# Interface chemistry of a helical minibinder against an ArsR family regulator

A surface that mixes hydrophobic and charged side chains poses two problems at once: a binder must cover the nonpolar groups closely without leaving nearby charges poorly paired. The site considered here is such a surface, formed by helices of an ArsR family transcriptional regulator from Methanobrevibacter. All structures are modelled, and every effect on binding is a computed judgement of a predicted interface, not a measurement.

Target sequence, possibly one domain of the protein: MISLIMKSNFSIMENKYIDEIGFVKISEQRQKIMKDLKDKLKIPTEIAKSTNMSVSEVSRSLRTLKDKKLVICLNEDKRVGRVYTLTEKGKEVLKYIE

Starting sequence of the 80-residue minibinder: NMLKEMLKTTEERMSILQKMSAALDEANSVVEDILEGDIGEEERKEAEEAKEIYRAIQRILARTYFMADMLKSTLEALLQ

Predicted starting complex, target first:
């Protein structure tokens, strides 16, 4: 058990996205949103409903995730109905988030 | 008993780091709102600089939290 835990932690430390993994792990809200977006396209109101978060909490967390290039907005020109999904980087980071 | 004390302390520190990160996220949100508004070039430059400072602090918090999380996992394994 300890050996498996140490091998897992060592693998995470060698990941090129180690900073992003920590960035997501420190925030329960970011974790919930990334898990909710796995293999899905959603607007903020759908994310809020699925995660039991307010729309404003979702929007703030999405901005931080987008800034780190973990999510992408597929239709930036819209004011309402902006659709989000995970980037390839976001998918890789999510593998280390339980 | 010492391992249990260390685990409790580690969890308390992780909770503090999460609160600090959340407060920093709120501060950054204010800066992002300013950047979305109609501002001059100088105000935009100052806001972008503040954003970079917040990113640097957030990176430190995230790395500290990650290290604490690894310690927590090790302590939990030792206690089983």
């Amino acid at each position: 058990m300890i050996s498996l835990i140490m091998k897992s932690n060592f693998s995470i430390m060698e990941n090129k996205y180690i900073d992003e993994i920590g960035f997501v792990k420190i925030s329960e809200q970011r974790q919930k949103i990334m898990k909710d977006l796995k293999d899905k396209l959603k607007i903020p109101t759908e994310i809020a409903k699925s995660t039991n978060m307010s729309v404003s909490e979702v929007s703030r967390s999405l901005r931080t995730l987008k800034d780190k290039k973990l999510v992408i907005c597929l239709n930036e020109d819209k004011r309402v109905g902006r659709v989000y999904t995970l980037t390839e980087k976001g998918k890789e980071v999510l593998k280390y988030i339980e | 008993n010492m391992l249990k004390e260390m685990l409790k302390t580690t969890e308390e520190r992780m909770s503090i780091l999460q609160k600090m990160s959340a407060a920093l996220d709120e501060a950054n949100s204010v800066v992002e709102d300013i950047l979305e508004g109609d501002i001059g070039e100088e105000e935009r430059k100052e806001a972008e600089e503040a954003k970079e400072i917040y990113r640097a602090i957030q990176r430190i918090l995230a790395r500290t939290y990650f290290m604490a999380d690894m310690l927590k996992s090790t302590l939990e394994a030792l206690l089983q």

The binder contacts the target through two helices. Each trial mutates the parent sequence, meaning the best design so far, and is compared with it. Mutations always refer to the binder. Both chains have an Arg63, so its owner is stated each time.

## The surface around target Gly22 and Ile26

Trial 1 introduces S21T/Y65K. Binder Ser21 lies against target Ile26, and Tyr65 covers target Lys25 and Ile26. The variant ranks far worse and is discarded. No reliable binding pose emerges, so new contacts cannot be assigned. Replacing an aromatic cover with a positive charge beside target Lys25 is a plausible cause, although the threonine may contribute.

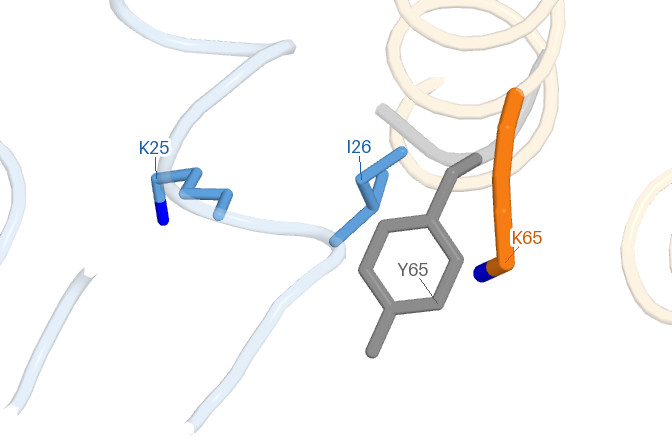
Y65K with target Lys25 and Ile26; in the close-ups, the old side chain is gray, the new one orange and target residues blue. In every panel, a dashed line is a polar contact in that particular model; only those that persist from model to model count as bonds in the text.

Trial 2 makes Q18K/F66L. Binder Gln18 touches target Ile26 and hydrogen-bonds to its backbone, while Phe66 rests on target Ile12 and Ile18. The pair is predicted to be beneficial and enters the parent sequence. Lys18 forms a salt bridge with target Glu28. Leu66 keeps both isoleucine contacts and also reaches target Ile21, Gly22 and Lys25, suggesting that a smaller, branched side chain settles better here than a rigid ring. Either mutation could account for the gain.

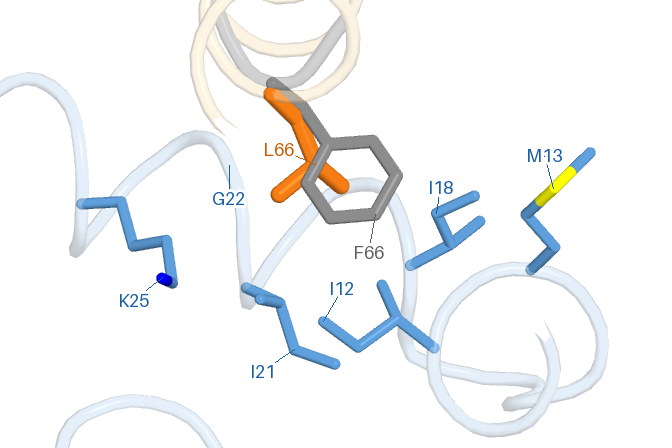
F66L with target Ile12, Ile18, Ile21, Gly22 and Lys25.

In trial 3, E32D/Q58M/A62G alters binder residues that meet target Arg63 (Glu32), Phe23 (Gln58), and Gly22 and Phe23 (Ala62). This design ranks better, and all three mutations are carried forward. Asp32 makes a salt bridge with target Arg63, which binder Glu36 now contacts too. Met58 offers target Phe23 a nonpolar partner, while Gly62 only grazes the surface. Better charge pairing, hydrophobic packing or a closer helix approach could each contribute.

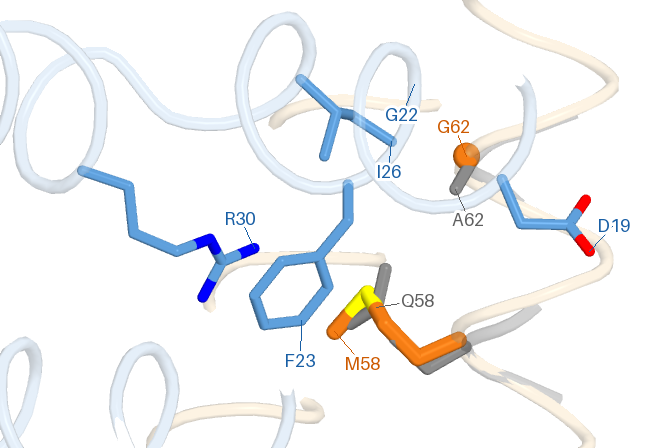
A62G and Q58M with target Gly22, Phe23 and Ile26.

## The target's N-terminal helix

Trial 4 combines S29I/T74V/A77V. Binder Ser29 contacts target Arg60, Thr74 brushes Ile5 and Asn9, and Ala77 sits on Ile2. The combination is expected to hurt and is not retained. Ile29 still meets target Arg60, Val74 remains peripheral, and Val77 spreads over target Met1, Ile2 and Ile5, while binder Glu36 leaves target Arg63. The contacts do not clearly explain the decline, though all three new residues are β-branched, a shape that helices tend to disfavor.

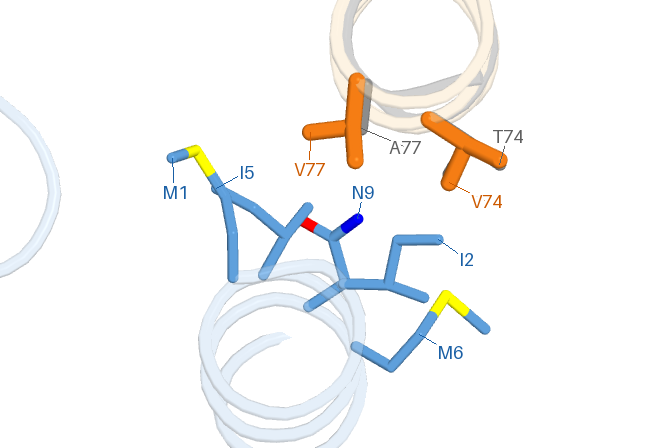
A77V and T74V with target Met1, Ile2, Ile5, Met6 and Asn9.

Trial 5 tests Y54F/M70L/S73D. Binder Tyr54 lies at the fringe of target Phe23, Arg30 and Thr64, Met70 contacts Asn9 and Met13, and Ser73 skims Ile5. The result ranks worse, leaving the parent sequence unchanged. Phe54 has no stable partner, Leu70 retains only target Asn9, and Asp73 places a charge near target Ile5. Binder Ser29, Asp33 and Glu36 also lose their contacts with target Arg60 and Arg63, so the cost may be spread across the interface.

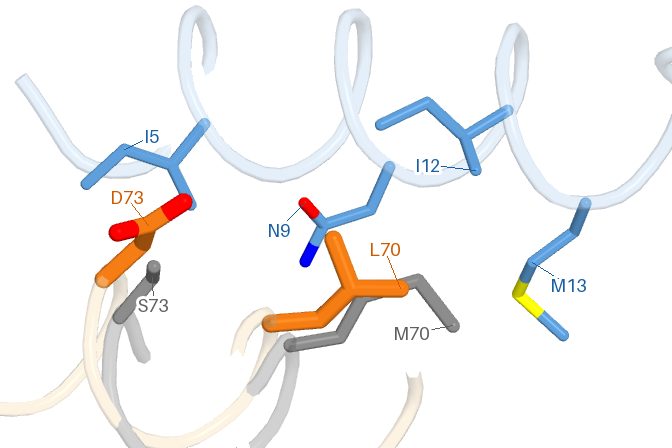
M70L and S73D with target Ile5, Asn9, Ile12 and Met13.

## Target Asp19 and the flanking arginines

Trial 6 introduces M58R/R59F, replacing the methionine on target Phe23 and an arginine salt-bridged to target Asp19. The pair is predicted to be strongly deleterious and is dropped. Both new residues touch the same partners, but Phe59 cannot pair with a carboxylate, and Arg58 brings charge to a nonpolar contact. Binder Asp33 and Glu36 disengage from target Arg63. Moving the positive charge one position along the helix apparently does not preserve its role.

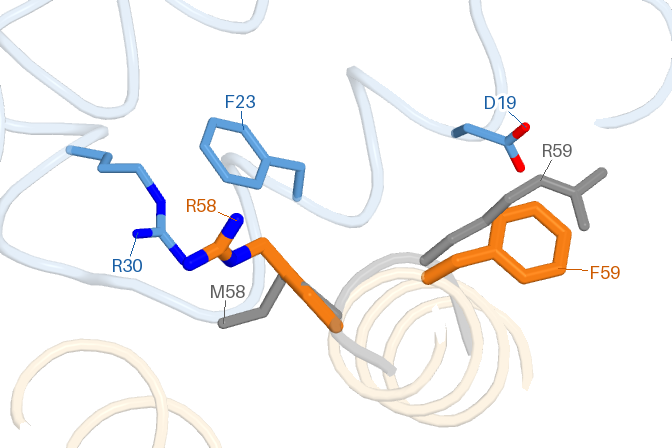
M58R and R59F with target Asp19, Phe23 and Arg30.

Trial 7, R59M/R63D, changes both binder arginines that pair with target Asp19; binder Arg63 also leans on target Ile18. The design ranks worse and is set aside. Met59 touches the aspartate without offsetting its charge, and Asp63 puts a second negative charge beside it. Lost attraction and added repulsion probably both matter.

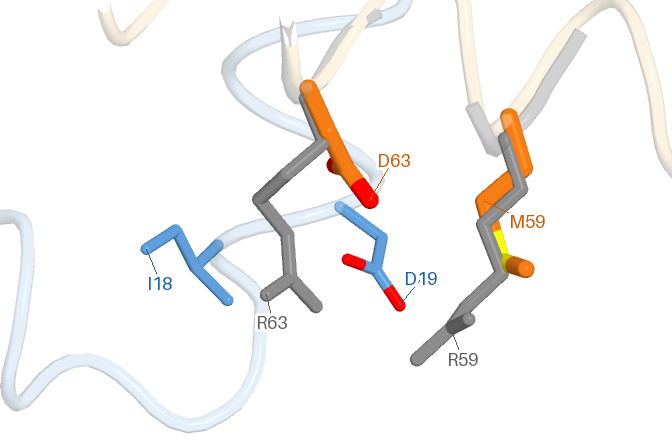
R63D and R59M with target Ile18 and Asp19.

Trial 8 makes E11K/S29D/I34A. Of the original binder residues, only Ser29 has a steady partner, target Arg60. The set is predicted to be neutral, and the parent sequence stays. Lys11 and Ala34 remain out of steady contact. Asp29 touches target Arg60 but forms no salt bridge, which may be why the complementary charge brings no evident gain.

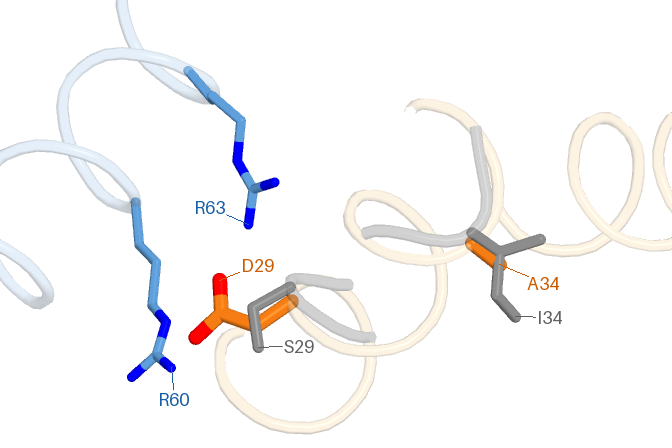
S29D and I34A with target Arg60 and Arg63.

In trial 9, the mutations are L61I/R63L/L66Y. Binder Leu61 grazes target Ile26, binder Arg63 contacts Ile18 and pairs with Asp19, and Leu66 lies among Ile12, Ile18, Ile21 and Gly22. The variant ranks much worse and is not kept. Ile61 stays marginal, and Leu63 touches target Ile18 and Asp19 without the salt bridge. Tyr66 keeps the leucine's partners and adds target Lys25, but binder Ala77 loses target Ile2. An unpaired charge and a bulky ring that shifts the helix are both possible causes.

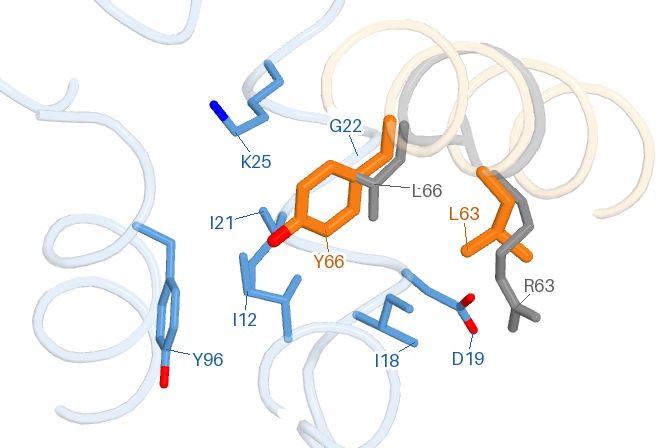
L66Y and R63L with target Ile12, Ile18, Asp19, Ile21 and Gly22.

Trial 10 pairs D25E/R59Y, at binder residues salt-bridged to target Arg30 and Asp19, respectively. These mutations are expected to hurt considerably and are rejected. Glu25 keeps its bridge and adds a hydrogen bond to target Thr64. Tyr59 touches target Asp19, Phe23 and Lys68 and hydrogen-bonds to Glu20. However, its position no longer supplies a salt bridge, binder Asp32 loses its bridge to target Arg63, and binder Arg55 sits near the like-charged target Lys68. The broader contact seems not to compensate for poorer charge pairing.

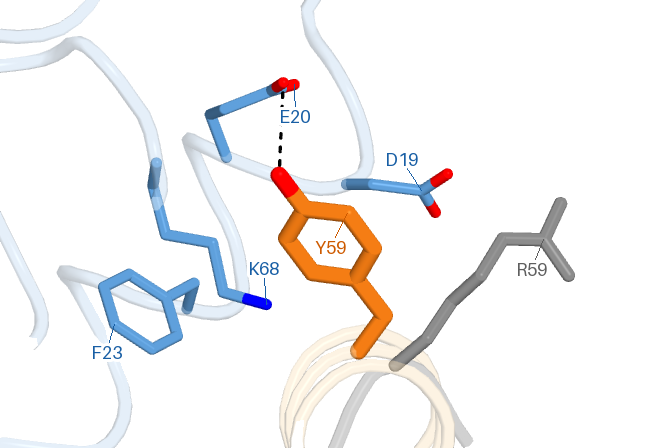
R59Y with target Asp19, Glu20, Phe23 and Lys68.

## Target Phe23 and the surrounding charges

Trial 11 introduces E36K/M58E/D69Q. In the parent sequence, Glu36 pairs with target Arg63, Met58 rests on target Phe23, and Asp69 pairs with target Lys25. The prediction is deleterious, so none is adopted. Glu58 stays on the phenylalanine and gains a salt bridge to target Lys68, but Lys36 faces the like charge of target Arg63, and Gln69 trades its bridge for a hydrogen bond. Binder Asp33 and Arg55 also lose their bridges, to target Arg63 and Asp67. The net loss of charge pairing is the likely reason.

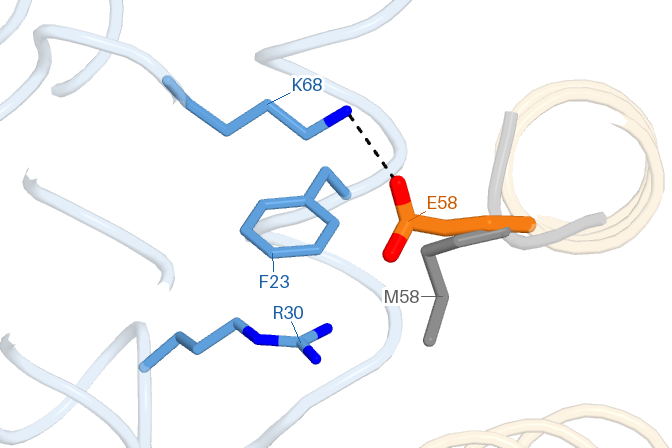
M58E with target Phe23, Arg30 and Lys68.

Trial 12 tests D32E/L35M/G62S. Binder Asp32 pairs with target Arg63, Leu35 has no steady partner, and Gly62 lightly touches target Gly22, Phe23 and Ile26. The variant ranks about the same and does not replace the parent sequence. Glu32 keeps the salt bridge, Met35 makes no steady contact, and Ser62 fits against target Gly22. Binder Glu36 leaves target Arg63 with no apparent net cost. Either acid seems acceptable at position 32, as does another small residue at 62.

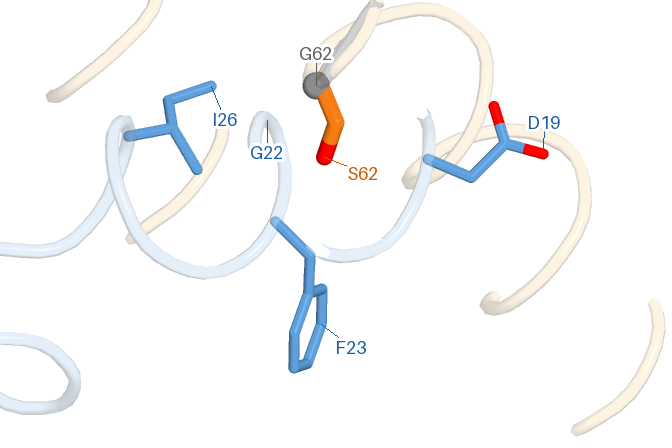
G62S with target Gly22, Phe23 and Ile26.

## The two ends of the interface

Trial 13 combines R55K/R59Y/A77L. Binder Arg55 and Arg59 pair with target Asp67 and Asp19, and Ala77 contacts target Ile2. A large deleterious effect is predicted, and the mutations are discarded. Lys55 merely brushes target Lys68, Tyr59 touches Asp19 without a salt bridge, and Leu77 shifts to Ile5. Binder contacts with target Arg60 and Arg63 also thin out. The lost bridges are probably important: every variant with an aromatic residue at 59 has ranked far worse.

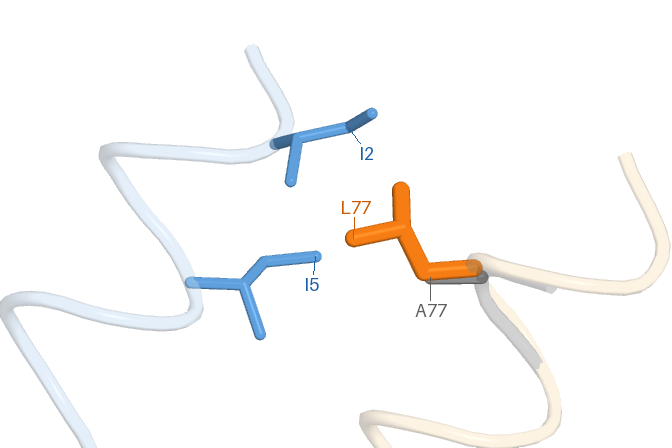
A77L with target Ile2 and Ile5.

Trial 14 makes S21H/D32F, where binder Ser21 touches target Ile26 and Asp32 pairs with target Arg63. This design ranks worse and is not carried forward. His21 adds a hydrogen bond to target Arg30, Phe32 lies against target Arg63 and Asp67, and binder Lys51 gains a bridge to Asp67. Yet the bridge from position 32 is gone and binder Met58 leaves target Phe23, suggesting that the larger side chains disturb the fit.

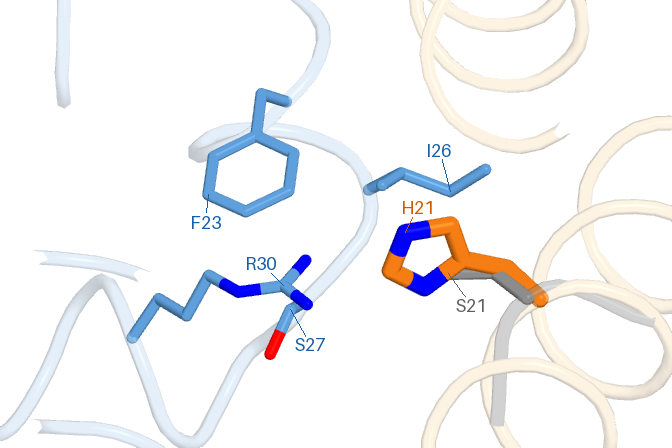
S21H with target Phe23, Ile26, Ser27 and Arg30.

## The target's isoleucine patch and its neighbors

Trial 15, L66Y/S73D, changes the leucine lying among target Ile12, Ile18, Ile21 and Gly22 and the serine near target Ile5. The pair is expected to hurt, and the parent sequence is retained. Tyr66 again reaches target Lys25, while Asp73 has no steady partner. As in trial 9, binder Ala77 loses target Ile2, consistent with the ring displacing the end of the helix. Asp73 also appeared in a poorer variant, however, and may share the cost.

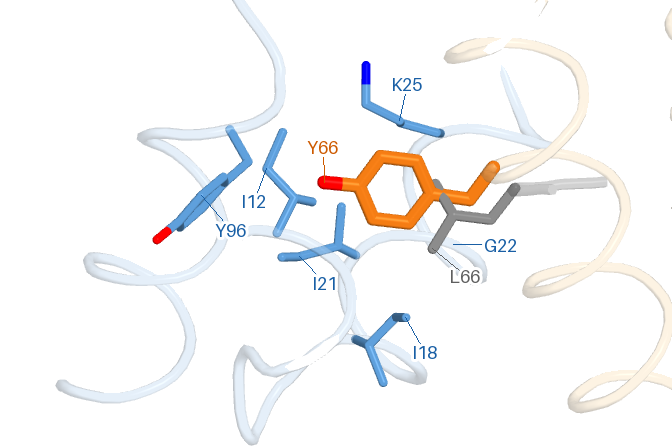
L66Y with target Ile12, Ile18, Ile21, Gly22 and Lys25.

Trial 16 introduces S21A/S29D at the binder serines touching target Ile26 and Arg60. The predicted effect is neutral, and neither is adopted. Ala21 and Asp29 keep the same partners, again without a salt bridge to the arginine. Neither serine hydroxyl appears essential.

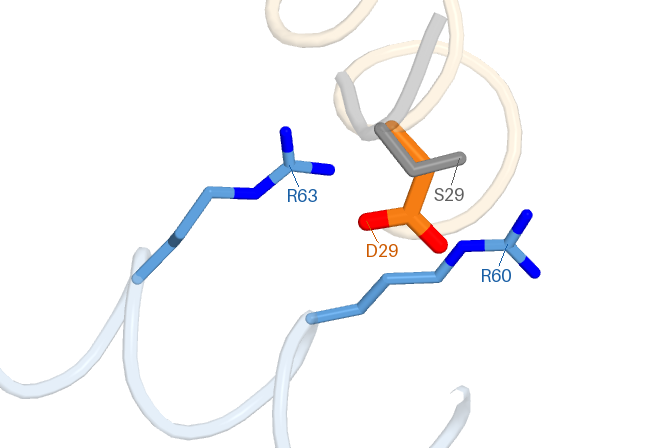
S29D with target Arg60 and Arg63.

In trial 17, R59E/M70L/A77E replaces binder residues that contact target Asp19 (Arg59), Asn9 and Met13 (Met70), and Ile2 (Ala77). The variant ranks worse and is dropped. Glu59 puts like charge beside target Asp19, and Glu77 moves onto target Ile5. Leu70 here contacts target Asn9, Ile12 and Met13, with a backbone hydrogen bond to Asn9, so the two mismatched acids are the likelier liabilities.

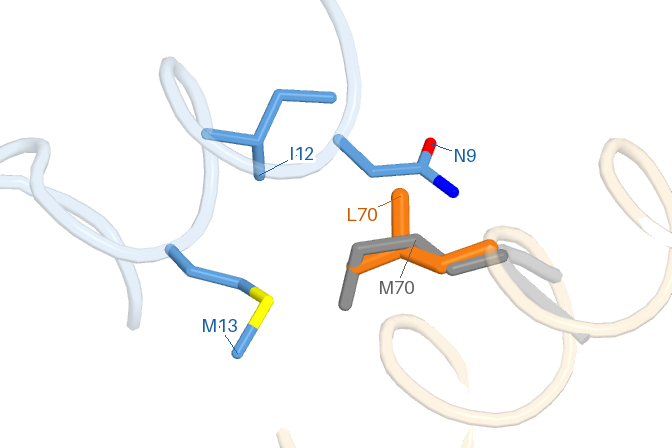
M70L with target Asn9, Ile12 and Met13.

Trial 18 tests R59Q/L66M, at the arginine paired with target Asp19 and the leucine on the target's isoleucine patch. The combination is predicted to be deleterious and is not retained. Gln59 hydrogen-bonds to the aspartate but cannot balance its charge. Met66 touches target Ile21, Gly22 and Lys25 while giving up Ile12 and Ile18, and several binder contacts with target Arg60 and Arg63 disappear. Weaker charge pairing and poorer hydrophobic coverage may both contribute.

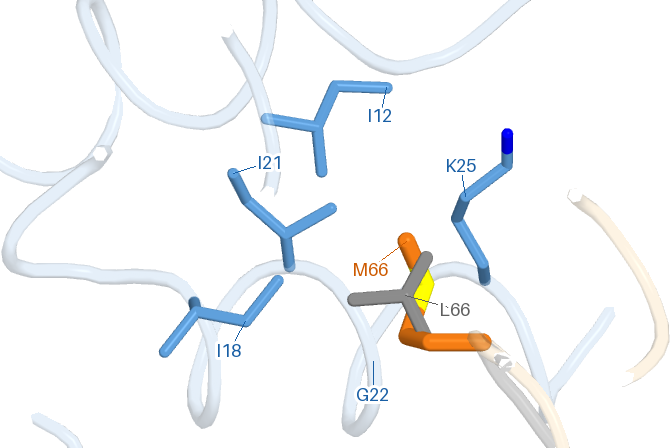
L66M with target Ile12, Ile18, Ile21, Gly22 and Lys25.

## The complete interface

The best design is that of trial 3, carrying Q18K/E32D/Q58M/A62G/F66L. It ranks far better than the starting design, and its interface is predicted with confidence.

Final sequence: NMLKEMLKTTEERMSILKKMSAALDEANSVVDDILEGDIGEEERKEAEEAKEIYRAIMRILGRTYLMADMLKSTLEALLQ

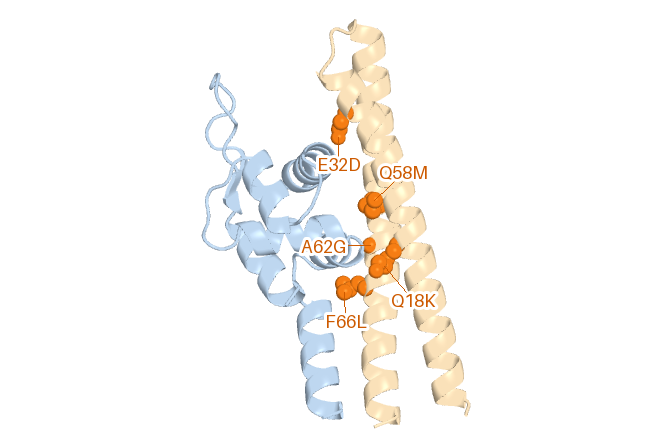
The whole final complex, with the target pale blue, the binder pale orange and side chains that differ from the start as orange spheres.

The predictions favor a closely fitted hydrophobic center bordered by paired charges. Because mutations were always made in groups, the preferences at individual positions are inferences.

In the center, the favored binder has leucine at 66 for target Ile12, Ile18, Ile21 and Gly22, methionine at 58 for Phe23, and tyrosine at 65 over Lys25 and Ile26. Small residues suit positions 21 and 62. Binder Met70 covers target Asn9 and Met13, and Ala77 and Leu78 meet target Ile2.

Among the charges, the most consistent preference is for binder Arg59, joined by binder Arg63, opposite target Asp19: every variant replacing either ranks worse. Binder Lys18 and Arg55 pair with target Glu28 and Asp67. Acids are favored at binder positions 25 for target Arg30, 69 for target Lys25, and 32, 33 and 36 for target Arg63, while position 29 accepts serine or aspartate.

The predictions argue against placing like charges beside target Asp19, Lys25 or Arg63, using aromatic residues at binder positions 59 and 66, enlarging Ala77, and giving up salt bridges for additional surface contact.